Engineer: The target is Alpha/beta-tubulin-N-acetyltransferase 9 from Drosophila melanogaster.

Target sequence: MHLNENTKILGHRVILVPYEARHVPKYHEWMSNETLRELTASEELTLEEEHEMQRSWREDSDKLTFIVLDAETYSRDQDEIAAMVGDTNLFLHQDPDSQIPTAEAEIMIAEPYARGKGFGREAMLLMLKYAQSQPQLKLDKFEVKIDMDNAASLHLFKSFMFVETRRVEIFHEVTLERPITPDWINWLDQQVDLRMQCYQ

Starting minibinder sequence: QPLGRADRRILLKIRRLIRMFLAAYAANPTISPDGAYDYIENIVIDYLHYRNLNEREFQAVLEYARAFLRRELDAVLAQ

Folding the sequences together gives this model.
Amino acid sequence: MHLNENTKILGHRVILVPYEARHVPKYHEWMSNETLRELTASEELTLEEEHEMQRSWREDSDKLTFIVLDAETYSRDQDEIAAMVGDTNLFLHQDPDSQIPTAEAEIMIAEPYARGKGFGREAMLLMLKYAQSQPQLKLDKFEVKIDMDNAASLHLFKSFMFVETRRVEIFHEVTLERPITPDWINWLDQQVDLRMQCYQ
Amino acid sequence: QPLGRADRRILLKIRRLIRMFLAAYAANPTISPDGAYDYIENIVIDYLHYRNLNEREFQAVLEYARAFLRRELDAVLAQ
């Protein structure tokens, strides 16, 4: 979406920036490494197809994307591409049963050196606070869909007061949900400070 | 056209689901191959609805999944 296209979010350990064409080569490297373990080369996106996907995600009103930067690397090297460690996404939909405006959240820390250092936790909290604070989105609930064996992600989102609402054994997945309530917004405001700058 | 609008992680999950059910079928084939295809296709369709894809993404991912399922089932049957 275009909503965040000029927004840089400054965290303590991370910086969130919009997903731009210049990020695509490194993003493609991340996706190709994960894909090669499970897919043939014929089933991967080409670099041109990855550029098309980035443009499509910018134009889609149901996709909110930030690239996650290591703030220390960014400050030291002034190299945004070298600082890239992952991404965070919201996929927007109306709940098919309740019509509740919902965002499905996703967080990936793709750089091995950056895993287990709290980058994913801070990036996800900043994304949730950003999206909740945007009146144009009119979101009422967040959700995540997590593999039943992913204890780390389950623990993380439960620590954000997400609760299990659905479990589907044949998919090996659980859905955790968090209604956006005043009390939860107050909790979220105590976890992170949302500092925004213009992004160029 | 490429699947540039579909979530790549949804595609990887679908491939894992298909391979898992085909491995179970190959180990204990209790139904016809056509029955196995229909059963696994319905699981994939149910997963796509579970993920709340938009209409275009749903159709693109389903087309991919059908082609992949056909290839993988044929490979299982050739053994």

All structures and outcomes here are computed, not measured. Which direction does binding move with P2A/R9K/Y64K in the binder?

Analyst: Slightly upward, by prediction, so this becomes the parent sequence. Pro2 lay against target Glu49, Arg9 formed a salt bridge with target Glu106, and Tyr64 hydrogen-bonded to target Glu43. Their replacements only graze the target. Binder Leu17 and Ile43 gain packing against target Ile170 and Phe171, which may help, but no single mutation can take the credit.

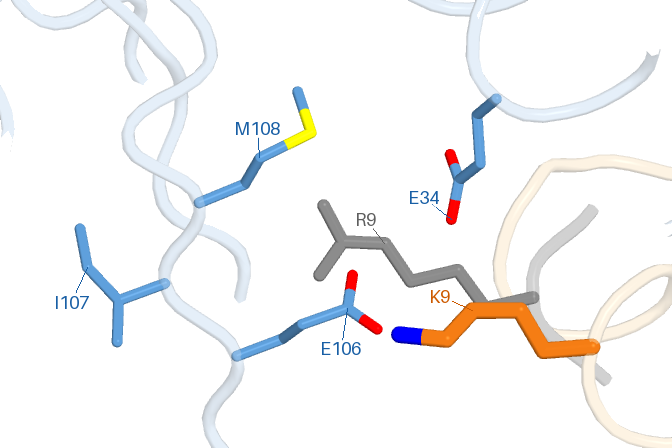
R9K near target Glu34 and Glu106, with the old side chain gray, the new one orange and target residues blue. These views use one predicted model apiece and draw its polar contacts as dashes; the text counts only contacts that most of the models share.

Engineer: Weaker or stronger: the binder with G4D/K64A?

Analyst: Probably weaker in the model, so the parent sequence stays. Unlike glycine, Asp4 in the opening loop pairs with target Lys63, but it also approaches negative Asp60. Ala64 loses a faint contact with target Glu43. The binder shifts, and its Arg5 gives up salt bridges to target Asp87 and Glu106, a plausible cost.

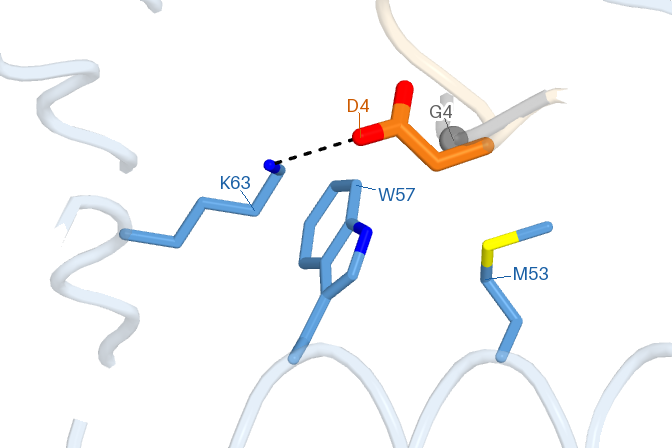
G4D near target Met53, Trp57 and Lys63, with the old binder laid onto the new pose.

Engineer: Does the R5K/K9A mutant outperform the parent sequence?

Analyst: No, they are predicted to bind alike, and neither mutation is kept. In the first helix, Lys5 preserves arginine's bridges to target Asp87 and Glu106, suggesting that either positive side chain serves. Lys9 had little contact to lose.

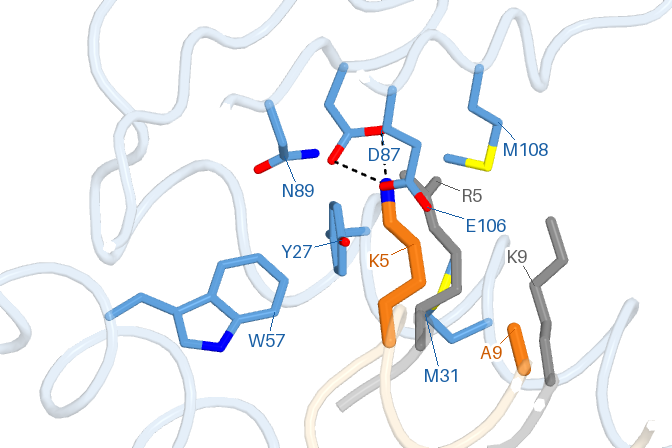
R5K/K9A with target residues including Met31, Asp87 and Glu106.

Engineer: Might the Y47R mutant be expected to bind more poorly?

Analyst: Yes, far poorer binding is expected, and it is dropped. Tyr47, in the second helix, rests against target Phe171 and Glu173 and hydrogen-bonds to the latter. Arginine still reaches Phe171 and forms a salt bridge with Glu173, so charge pairing seems a poor substitute for the ring's fit. Binder Arg15 also loses its bridge to target Glu43.

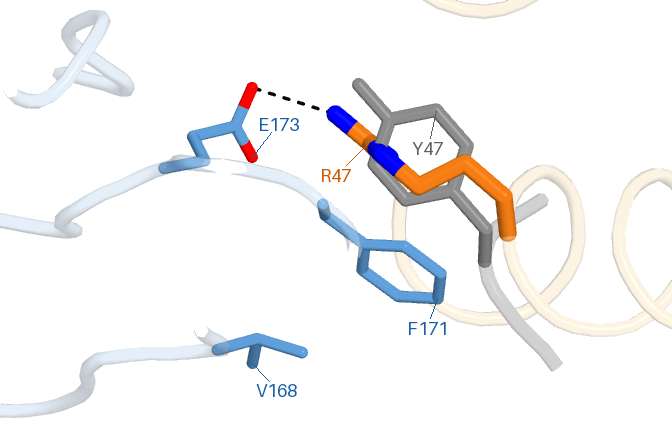
Y47R beside target Val168, Phe171 and Glu173.

Engineer: Is the Y50D mutant a poorer binder than the parent sequence?

Analyst: Yes, it is predicted to be poorer, so Tyr50 stays. This second-helix tyrosine lies against target Lys145, Arg166 and Val168 and hydrogen-bonds to Thr175. Aspartate bridges to Arg166, but surrenders that packing and brings a negative charge near target Glu173, and the binder moves. Lost packing and repulsion may both contribute.

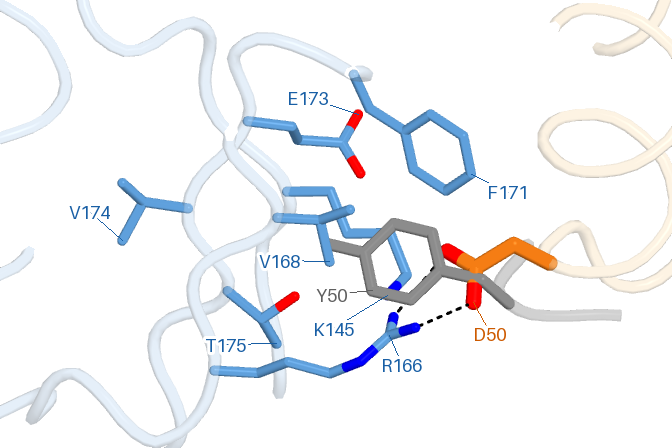
Y50D among target Lys145, Arg166, Val168 and Glu173.

Engineer: Which way does binding move with R15Y?

Analyst: Slightly upward in the prediction, and R15Y joins the parent sequence. This first-helix position trades a salt bridge with target Glu43 for packing against target Leu39 and Thr40. Covering that partly nonpolar surface may be worth a little more than the charge pair.

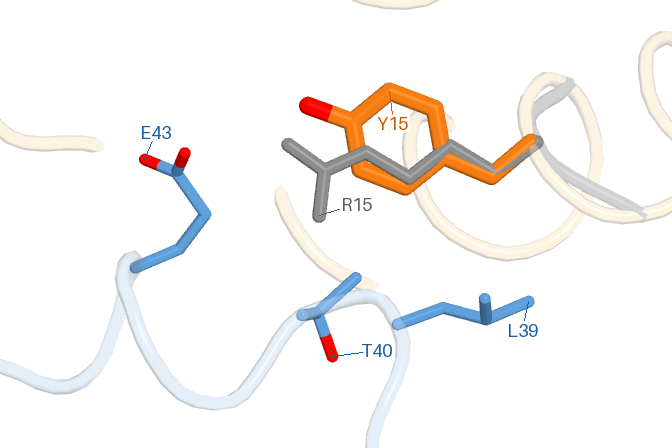
R15Y beside target Leu39, Thr40 and Glu43.

Engineer: Weaker or stronger with A6R?

Analyst: Stronger, as modelled, and it is carried forward. Ala6, in the first helix, contacted target Phe91. Arginine keeps that contact and reaches target Glu104 to form a salt bridge, the likely source of the gain.

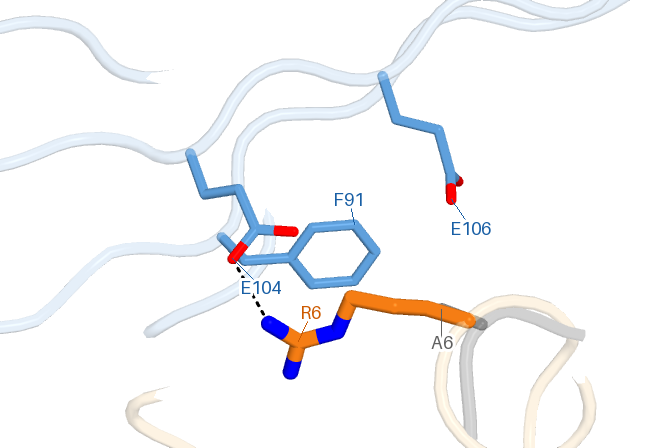
A6R beside target Phe91, Glu104 and Glu106.

Engineer: Does the K9F mutant outperform this new parent sequence?

Analyst: No, predicted binding is alike, so it is not adopted. Lys9 has no lasting contact in this parent sequence. Phenylalanine leans on target Glu34, but an acidic loop residue probably offers a hydrophobic ring little reward.

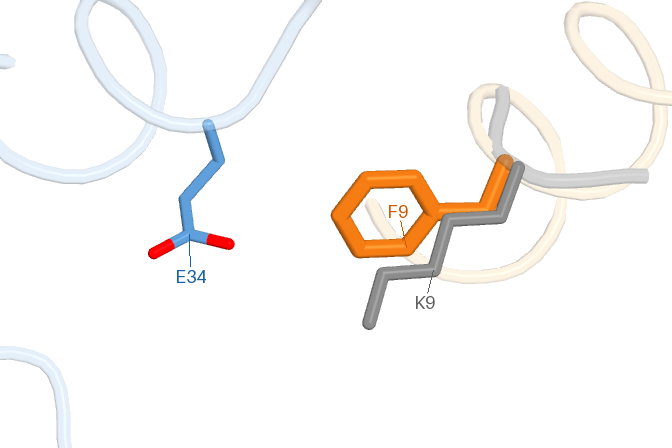
K9F beside target Glu34.

Engineer: Might Y50H be expected to weaken binding?

Analyst: No, similar binding is expected, and tyrosine stays. Histidine retains packing against target Val168 and hydrogen-bonds to Lys145, while losing the contacts with target Arg166, Glu173 and Thr175. Set beside Y50D, this suggests that the site accepts a smaller polar ring more readily than a short acid.

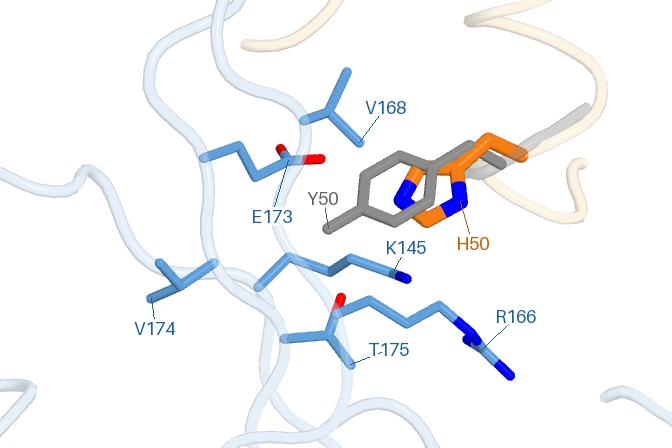
Y50H among target Lys145, Arg166, Val168 and Thr175.

Engineer: Is the R16Q mutant a poorer binder?

Analyst: No, it is computed to be equivalent, and the parent sequence stands. Arg16, in the first helix, only brushes target Leu39, and glutamine is similarly loose against target Arg37 and Leu39. Little seems to depend on this side chain.

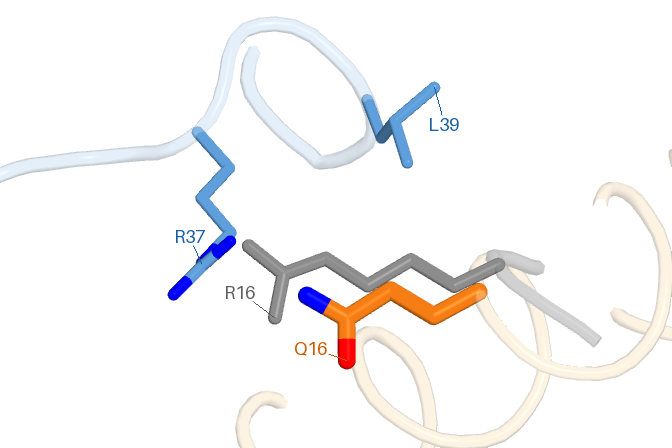
R16Q near target Arg37 and Leu39.

Engineer: Which direction does binding move with A2P/L12A/F21L?

Analyst: Nowhere; the prediction stays flat, and none is kept. Pro2 settles against target Glu49 and Met53, where alanine made only glancing contact. Ala12 loses leucine's packing along target Arg37, Leu39 and Thr40, and Leu21 loses phenylalanine's contact with target Ile170. Gains may offset losses, or all may be small.

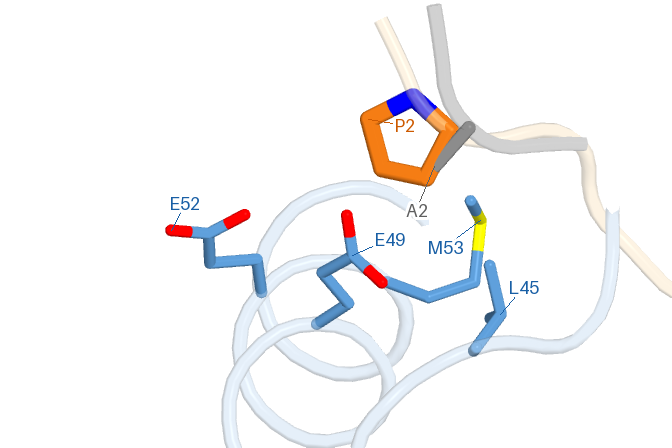
A2P near target Leu45, Glu49 and Met53.

Engineer: Weaker or stronger: the binder with G4D/L12E/A36Q?

Analyst: Neither, by prediction, so the parent sequence is unchanged. Asp4 presses against target Met53 and Trp57, which glycine only skimmed, and hydrogen-bonds to Trp57. Glu12 keeps leucine's contact with target Leu39 and hydrogen-bonds to the target backbone at Arg37 and Glu38. Binder position 36, in the second helix, stays out of contact. The new bonds bring no evident net benefit, perhaps because binder Lys13, Tyr15 and Lys64 lose contacts.

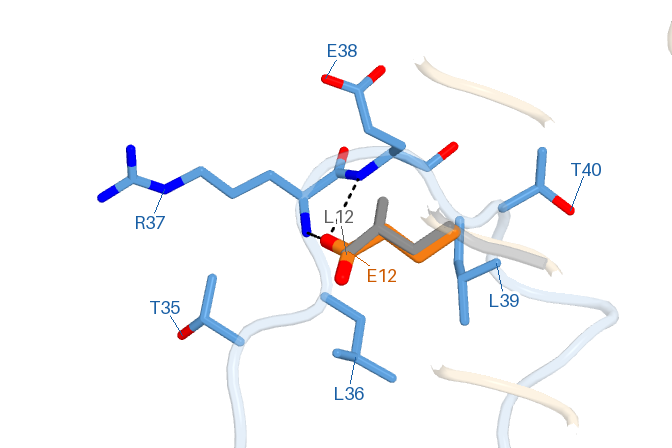
L12E beside target Leu36, Arg37, Glu38 and Leu39.

Engineer: Does the K9E/L17V mutant outperform the parent sequence?

Analyst: Yes, slightly, in predicted binding, and both mutations are kept. Val17, in the first helix, meets target Ile170 and Phe171 as leucine did. Glu9 replaces an unengaged lysine and sits near target Glu34 and Glu106, which should repel it. These contacts don't explain the gain, and neither mutation is tested alone.

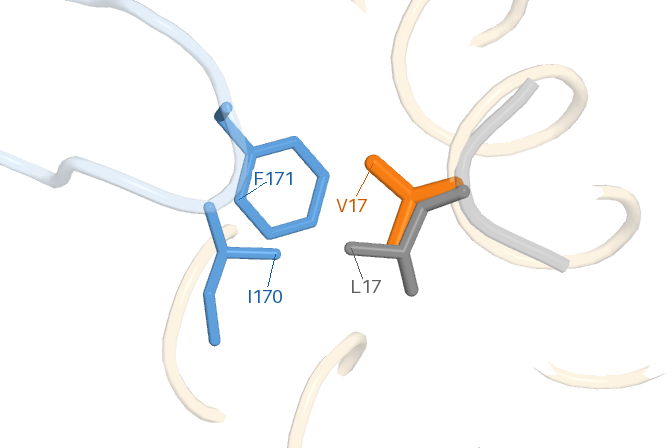
L17V beside target Ile170 and Phe171.

Engineer: Might R5K on its own be expected to bind more poorly?

Analyst: No, the model expects similar binding, and Arg5 stays. Lysine loses some packing, including against target Met108, but keeps the hydrogen bond to target Tyr27 and the bridges to Asp87 and Glu106. Again, the charge appears to matter more than the shape.

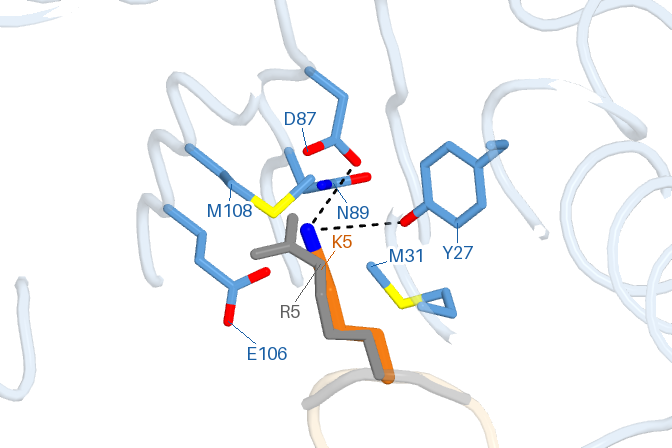
R5K among target Tyr27, Asp87, Glu106 and Met108.

Engineer: Is the N52S mutant a poorer binder than the parent sequence?

Analyst: No, it is predicted to be equivalent, and it is not adopted. In the loop after the second helix, serine touches and hydrogen-bonds to target His93 as asparagine does, so either small polar residue seems adequate.

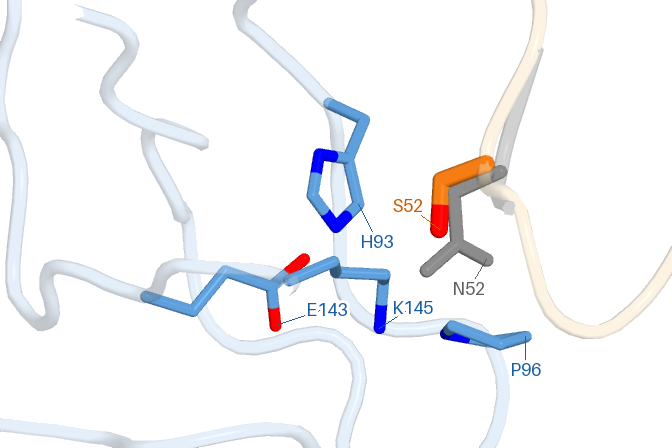
N52S near target His93, Pro96, Glu143 and Lys145.

Engineer: Which design ranks highest overall?

Analyst: The one carrying P2A/A6R/R9E/R15Y/L17V/Y64K relative to the start. It is predicted to bind far better than the starting design, and its interface is modelled with confidence.

Final sequence: QALGRRDREILLKIYRVIRMFLAAYAANPTISPDGAYDYIENIVIDYLHYRNLNEREFQAVLEKARAFLRRELDAVLAQ

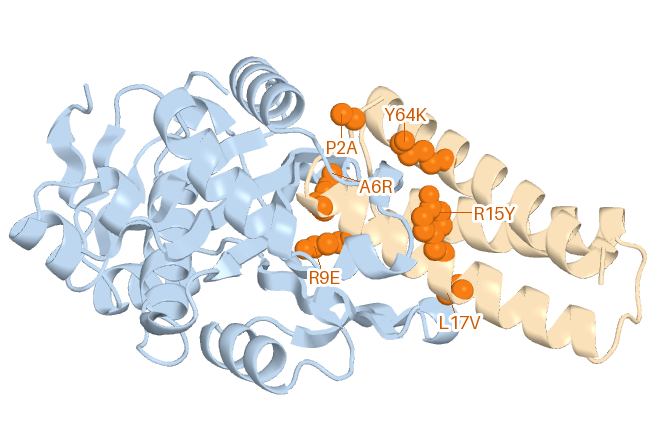
The final complex, with the target pale blue, the binder pale orange and side chains that differ from the start as orange spheres.

Engineer: What does this target want from a binder?

Analyst: The predictions favor positive side chains early in the first helix: arginine or lysine at position 5 for target Asp87 and Glu106, and arginine at 6 for target Glu104. Tyrosine is slightly preferred to arginine at 15, against target Leu39 and Thr40, while nonpolar residues at 17 and 43 cover target Ile170 and Phe171. In the second helix, they favor tyrosine at 47, against target Phe171 and Glu173, and tyrosine or histidine at 50, by target Lys145 and Val168. Binder positions 9, 16 and 52 tolerate the substitutions tried.

They argue most strongly against replacing Tyr47 with arginine, and also against aspartate at 50. Each trades a well-seated ring for a salt bridge, and predicted binding falls.